The site on the transcriptional regulator BlaI posed a problem of mixed chemistry. Its strands and neighbouring loops exposed leucine, valine and proline close to arginine, lysine, histidine and glutamate. A minibinder had to cover the nonpolar patches without burying the charged and polar groups beside them unpaired. All structures and effects reported here were computed, with each outcome resting on a prediction model's assessment of the interface and none on a measurement.

Target sequence: MGQARPSELELQVLGVLWDRGPSPVREILEAMPDGKDRAYTTILSVLQVLEKKGLVRHTRLGQANVYHPKHKRGQVLGPMMKDLLRNAFGGSPARALQSLLDGADVRPGDLEEIRKVIAQAESDLKPEEGAV

Starting binder, 92 residues: QVYESDDPLANALLAFMASGGDLNVKIIVNGEEVTVREVLKENDVDSAIGIIEWAFRNEPEYLKEQGIDVSEENLEKVKKKLEELKEELKKQ

Folding the sequences together gives this model.
């Protein structure tokens, strides 16, 4: 069986769970990033599809079903980004970043945040000094 | 009781909280005894922490019915045990 990929709406629900932590359907509905008015059953159906795809679980505590992601954000999105980099950008993160900066609604504040991400990545690539 | 549900994570978390954070408590999964530690290793520990926090905030009467101390002291105690497990797993 191939890797199941989340739809756009499913990614929004996953994003809520990654940002908020485990949540019941009502809390997820209220936290949806686009602010659209949706039925409870719409979010429940999305969560059921995500559960069938193996991307979320729920845990029943009392009368509440609390949904949580099975995997961290990077475990889900990393392979998708890696495939995109390989297939569309020749394996070049710089080309992908340039394309993002050229085509997306990137604001000046976003550049400052990008600079912070780069600085963190540089720190993470340094050799471990305390491992010995 | 709770130890025999179809959701091993729910059972493991309830047993863990009721024991005051003992990862060596055993539950039944598919007819076999496994420790809470073993169940949590197969799951996202951050999600487990989040579920416990949610439950203490939103379902304290249910937790009391399960024999769980719902004090802030116990919440911090059980969270600390999970943070320790999380660090232990990073060494893999």
């Amino acid at each position: 069986m191939g890797q199941a990929r989340p739809s756009e709406l499913e990614l929004q629900v996953l994003g809520v769970l990654w940002d908020r932590g485990p949540s019941p359907v009502r809390e997820i509905l209220e936290a949806m990033p686009d602010g659209k008015d949706r039925a409870y059953t719409t979010i429940l159906s999305v969560l059921q599809v995500l559960e069938k795809k193996g991307l979320v679980r729920h845990t029943r505590l009392g009368q509440a079903n609390v949904y949580h992601p099975k995997h961290k954000r990077g475990q889900v999105l990393g392979p998708m980004m890696k495939d995109l980099l390989r297939n569309a950008f020749g394996g070049s993160p710089a080309r992908a970043l340039q394309s993002l900066l050229d085509g997306a609604d990137v604001r000046p504040g976003d550049l400052e945040e990008i600079r912070k991400v780069i600085a963190q990545a540089e720190s993470d690539l340094k050799p471990e000094e305390g491992a010995v | 009781q709770v130890y025999e549900s179809d959701d091993p994570l729910a059972n493991a978390l309830l047993a863990f909280m009721a024991s005051g954070g003992d990862l060596n408590v055993k539950i039944i999964v598919n007819g076999e005894e496994v420790t809470v530690r073993e169940v949590l290793k197969e799951n996202d520990v951050d999600s487990a922490i989040g579920i416990i926090e949610w439950a203490f905030r939103n379902e304290p009467e249910y937790l009391k019915e399960q024999g769980i101390d719902v004090s802030e002291e116990n919440l911090e105690k059980v969270k600390k045990k999970l943070e320790e497990l999380k660090e232990e797993l990073k060494k893999q």

In the starting model, the binder's third helix supplied much of the interface. Its Ile51 lay against target Pro22, Leu61 and His68, while Trp54 covered target Pro24, Ala64 and Val66 and hydrogen-bonded to Glu27. Binder Leu14 and Tyr62 also met target Leu61, and binder Asp44 and Asp46 formed salt bridges with target Lys72. This design was the first reference. Each mutation was made on the current reference and compared with it, and only an improvement replaced it.

Round 1 tested Ile51→Tyr, and computed binding went down sharply. Isoleucine had fitted a compact, branched hydrocarbon among target Pro22, Leu61 and His68. With tyrosine there was no reliable model of the complex, so no new contacts could be read. The long, rigid ring was probably too much for the space.

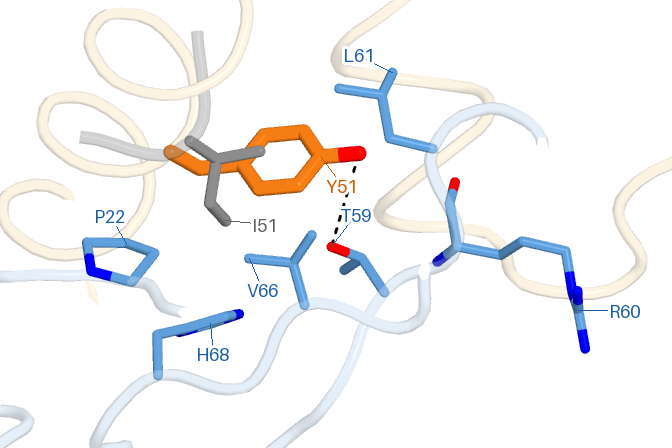
Ile51→Tyr near target Pro22, Leu61 and His68, with the old side chain in gray, the new one in orange and target residues in blue. Each close-up shows one of several predicted models, with close polar atoms joined by dashes; only those that persist from model to model count as bonds in the text.

In round 2, Ile51→Asn was predicted to bind far more weakly. Again the binder could not be placed on the target with confidence. Asparagine is close to isoleucine in size, so bulk was an unlikely cause. More plausibly, its amide would have had to shed water to enter a largely nonpolar patch that offered little in return.

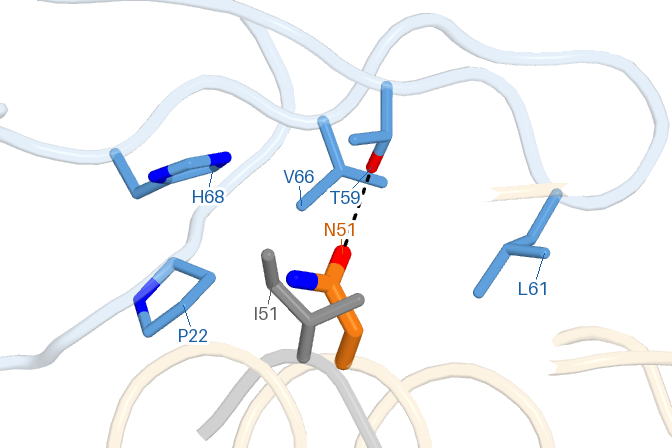
Ile51→Asn with target Pro22, Leu61 and His68.

Round 3 made Leu14→Ile in the binder's first helix, and the design ranked about level with the reference. Leucine had rested against target Leu61, whereas its isomer only grazed it. The looser contact carried no evident cost, which suggested that the exact fit here mattered little. Leu14 stayed.

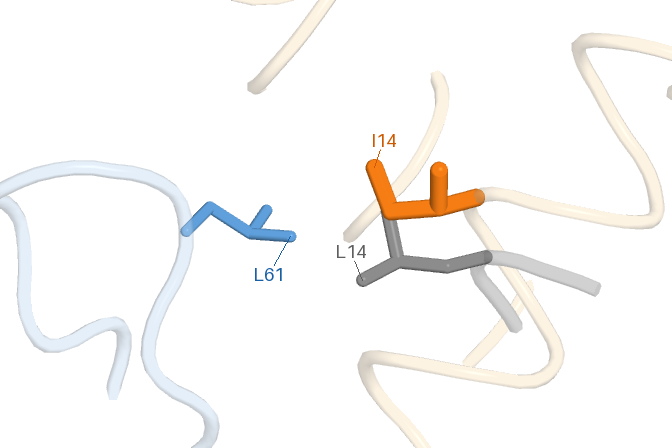
Leu14→Ile beside target Leu61.

With Gly50→Trp in round 4, the modelled interaction got much weaker. This glycine in the third helix had just brushed target Pro22, and the tryptophan variant gave no trustworthy arrangement of the two chains. A glycine facing a partner can allow a close approach simply by lacking a side chain, and an indole probably removed that clearance.

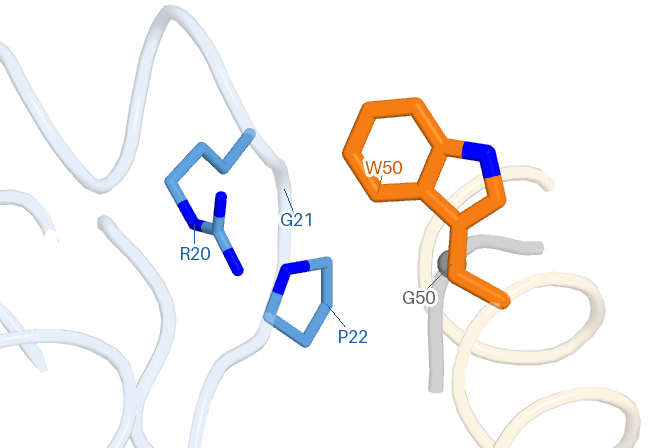
Gly50→Trp near target Arg20, Gly21 and Pro22.

Round 5 brought Ser47→Asn, which was predicted to bind more tightly. Serine, in the third helix, had contacted target His68 and hydrogen-bonded to the backbone of Pro69. Asparagine kept both interactions and added a hydrogen bond to His68. Its amide reaches farther than a hydroxyl and can both donate and accept, which likely suited these neighbouring polar partners. Asn47 entered the reference.

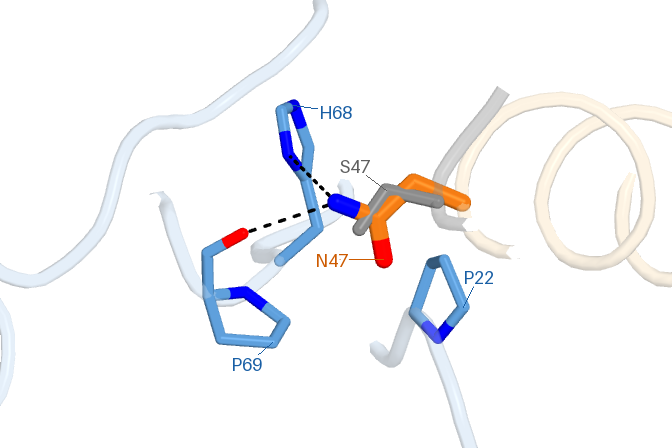
Ser47→Asn with target Pro22, His68 and Pro69.

Tyr62→Phe, in round 6, left computed binding essentially unchanged. From the binder's fourth helix, either ring lay against target Leu61 and Gly62. The hydroxyl therefore seemed to contribute little in this design, with the ring providing the contact. The reference kept tyrosine.

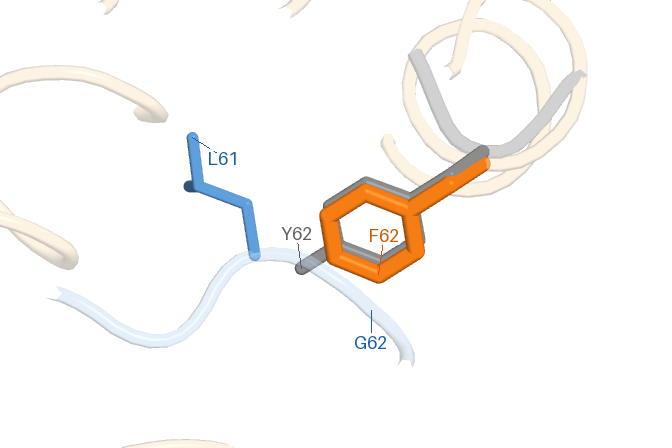
Tyr62→Phe beside target Leu61 and Gly62.

In round 7, Asp7→Tyr ranked lower. The aspartate, in a binder loop, had touched target Thr59 and hydrogen-bonded to the backbone of Arg60. Tyrosine gave up both and leaned against target Arg57 instead. A short carboxylate is well suited to accepting a bond from an exposed backbone NH, and the new ring contact apparently did not repay its loss.

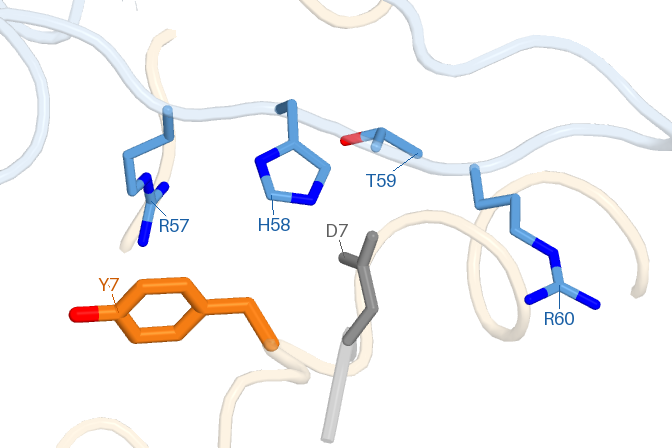
Asp7→Tyr with target Arg57, Thr59 and Arg60.

Round 8 tried Asn43→Tyr, and the modelled interaction got stronger. This binder loop residue had hydrogen-bonded to target Arg57, and tyrosine replaced that bond with packing against the same arginine. An aromatic face can associate favorably with a guanidinium group and the carbon chain behind it, which may have been worth more than a hydrogen bond competing with water. Tyrosine had met Arg57 in the previous round too, so the difference perhaps lay in what each mutation gave up. Tyr43 was carried forward alongside Asn47.

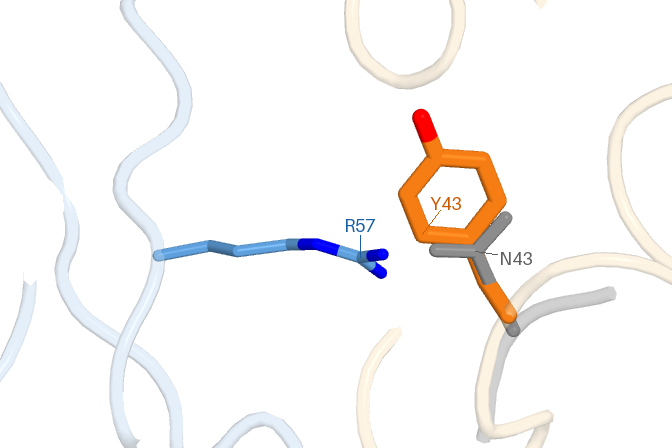
Asn43→Tyr beside target Arg57.

For Leu9→Arg in round 9, computed binding went down. Leucine, in the first helix, had made only glancing contact with target Thr59 and His68. Arginine lay against target Arg57, bringing like charges together. Binder Tyr43 also lost its contact with Arg57, instead meeting target His68 and hydrogen-bonding to Thr59. Repulsion and the disturbed tyrosine were both plausible costs, as was the loss of leucine itself.

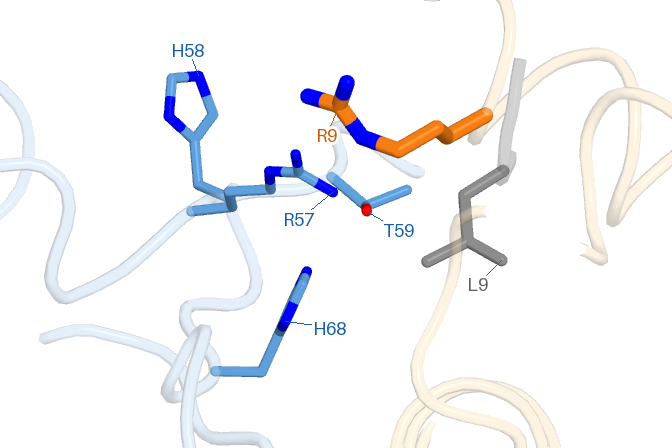
Leu9→Arg with target Arg57, Thr59 and His68.

Round 10 made Asp46→Leu, and the variant was predicted to bind more weakly. The aspartate in the third helix had formed a salt bridge with target Lys72, while leucine found no lasting contact with the target. A hydrocarbon cannot balance the lysine's charge, so the lost ion pair was the simplest explanation.

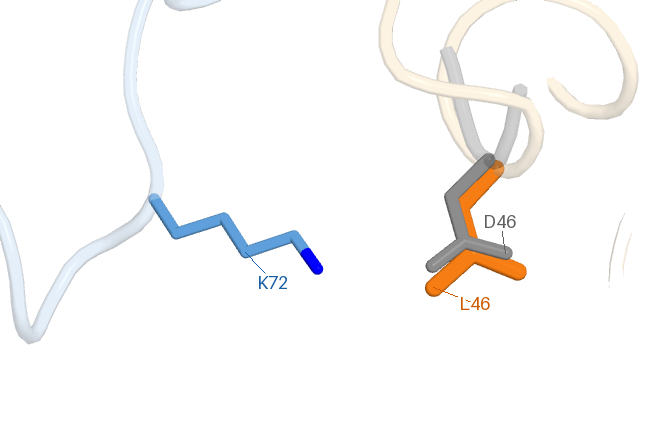
Asp46→Leu near target Lys72.

Asn47→Pro ranked far lower in round 11. Proline still touched target His68 but lost the hydrogen bond to the Pro69 backbone. Elsewhere, binder Asp7 lost its bond to the backbone of target Arg60, and binder Asp46 its salt bridge to target Lys72. Proline has no hydrogen-bond donor and restricts the backbone, so it may have shifted the third helix and the seating of the whole binder.

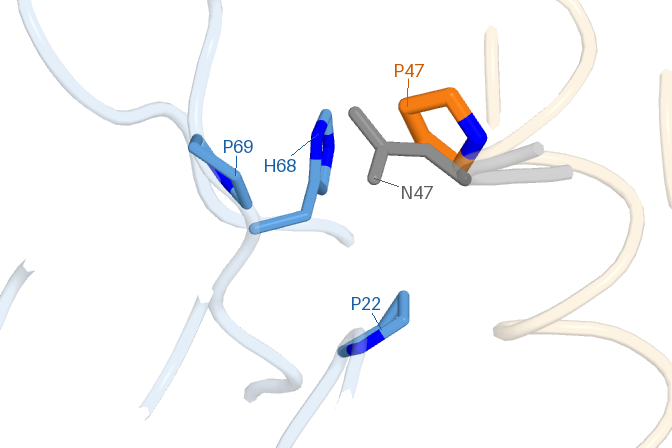
Asn47→Pro with target Pro22, His68 and Pro69.

In round 12, Ile51→Val made the modelled interaction weaker. In the current reference, isoleucine contacted target Pro22 and His68. Valine kept Pro22 and met Leu61, but no longer lay against His68. It preserved the branching and nonpolar character with one carbon fewer, so the result suggested that isoleucine's extra reach was useful.

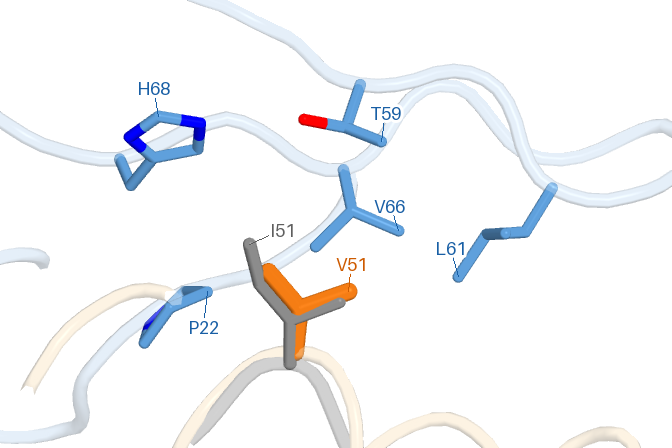
Ile51→Val with target Pro22, Leu61 and His68.

Round 13 tested Ile51→Ser, and computed binding fell steeply. Serine only skimmed target Pro22 and Leu61 and lost His68, while binder Leu14 came away from Leu61. Binder Asp7 and the backbone of Ala10 gained hydrogen bonds to target Thr59, and Leu9 moved against it. These additions apparently could not offset leaving the nonpolar patch poorly filled by a small polar residue.

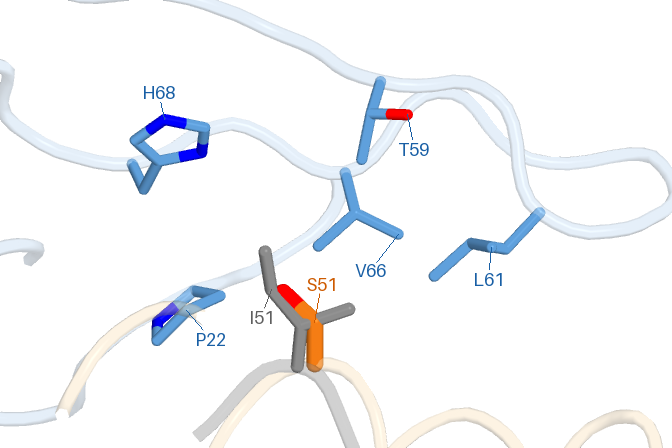
Ile51→Ser with target Pro22, Thr59, Leu61 and His68.

With Leu9→Ser in round 14, the design ranked lower. Serine retained a faint contact with target Thr59 but none with His68, and binder Asp7 lost both its Thr59 contact and its bond to the Arg60 backbone. Since arginine had also fared worse here, and both replacements disturbed other binder residues, leucine may have helped position its neighbours despite hardly touching the target itself.

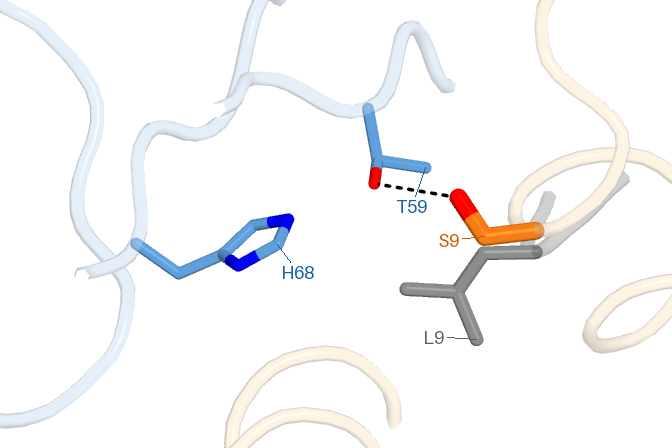
Leu9→Ser near target Thr59 and His68.

Round 15 introduced Glu59→Leu, and computed binding went up. The glutamate, in a binder loop, had sat at the fringe of target Leu61 and Ala64, neither of which could pair with its charge. Leucine settled against Leu61, and binder Tyr62 gained a hydrogen bond to the backbone of target Gly62. Better nonpolar cover probably helped, although its effect could not be separated from that of the new bond. Leu59 joined the reference.

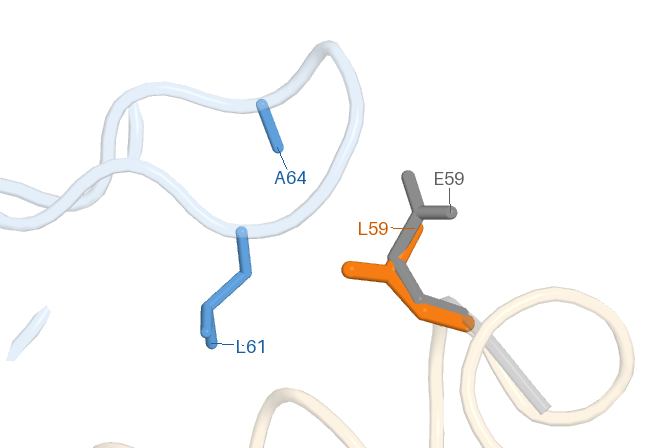
Glu59→Leu with target Leu61 and Ala64.

Ile51→Met, in round 16, was predicted to bind more weakly. Methionine kept isoleucine's contacts with target Pro22 and His68 and also reached Thr59 and Val66, but binder Leu14 lost its contact with target Leu61. That loss was a doubtful explanation alone, given how little loosening it had mattered in round 3. The longer, flexible chain may have fitted less snugly or cost more to immobilize, despite its wider reach.

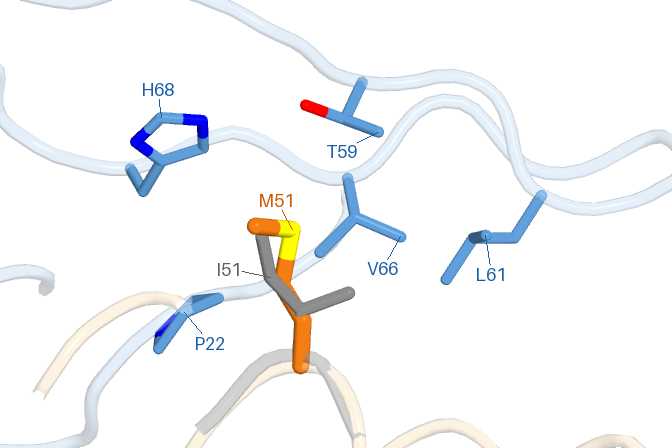
Ile51→Met with target Pro22, Thr59, Val66 and His68.

In round 17, Val2→Ile produced no clear change in the modelled interaction. Valine, near the binder's N terminus, had no persistent target contact, and isoleucine only brushed target Arg60 and Asn65. Binder Asp7 lost its contact with target Thr59 and its bond to the Arg60 backbone. The contacts did not explain why this went unpenalized, which cautioned against blaming earlier declines on that bond alone. Val2 was retained.

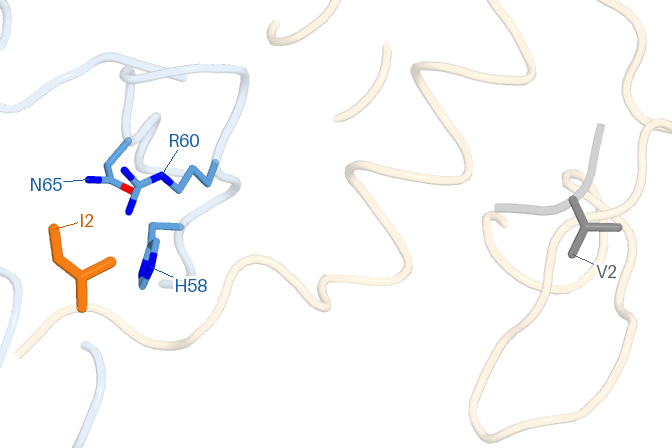
Val2→Ile with target His58, Arg60 and Asn65, the old binder laid onto the new pose.

The best design overall was the reference from round 15, carrying Asn43→Tyr + Ser47→Asn + Glu59→Leu. It was predicted to bind far more tightly than the starting binder, and its interface was modelled with confidence.

Final binder: QVYESDDPLANALLAFMASGGDLNVKIIVNGEEVTVREVLKEYDVDNAIGIIEWAFRNLPEYLKEQGIDVSEENLEKVKKKLEELKEELKKQ

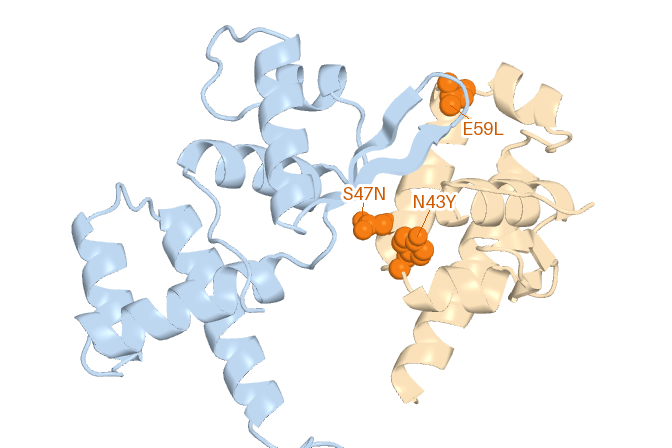
The whole final complex, with the target in pale blue, the binder in pale orange and the side chains that differ from the start as orange spheres.

The predictions favored a closely fitted nonpolar centre on the binder's third helix. Position 51, facing target Pro22 and His68, did best with isoleucine, ahead of every smaller, polar, longer or aromatic replacement tried. Glycine at position 50 was much preferred to tryptophan. Binder Trp54 covered target Pro24, Ala64 and Val66 and bonded to Glu27, though its importance was never tested. Around target Leu61, the models favored leucine over glutamate at binder position 59, and accepted leucine or isoleucine at 14 and, before Leu59 was added, either tyrosine or phenylalanine at 62.

Around that centre, the predictions favored side chains matched to particular partners: asparagine at binder position 47 for target His68 and the Pro69 backbone, tyrosine at 43 for Arg57, and aspartate at 46 for Lys72, which the untested binder Asp44 also engaged. They supported keeping binder Asp7 by the target's Arg60 backbone and Leu9 close by. They argued against bulk at positions 50 and 51, polar groups at 51, proline at 47, a positive charge beside target Arg57, and trading the charge that faced target Lys72 for a hydrocarbon.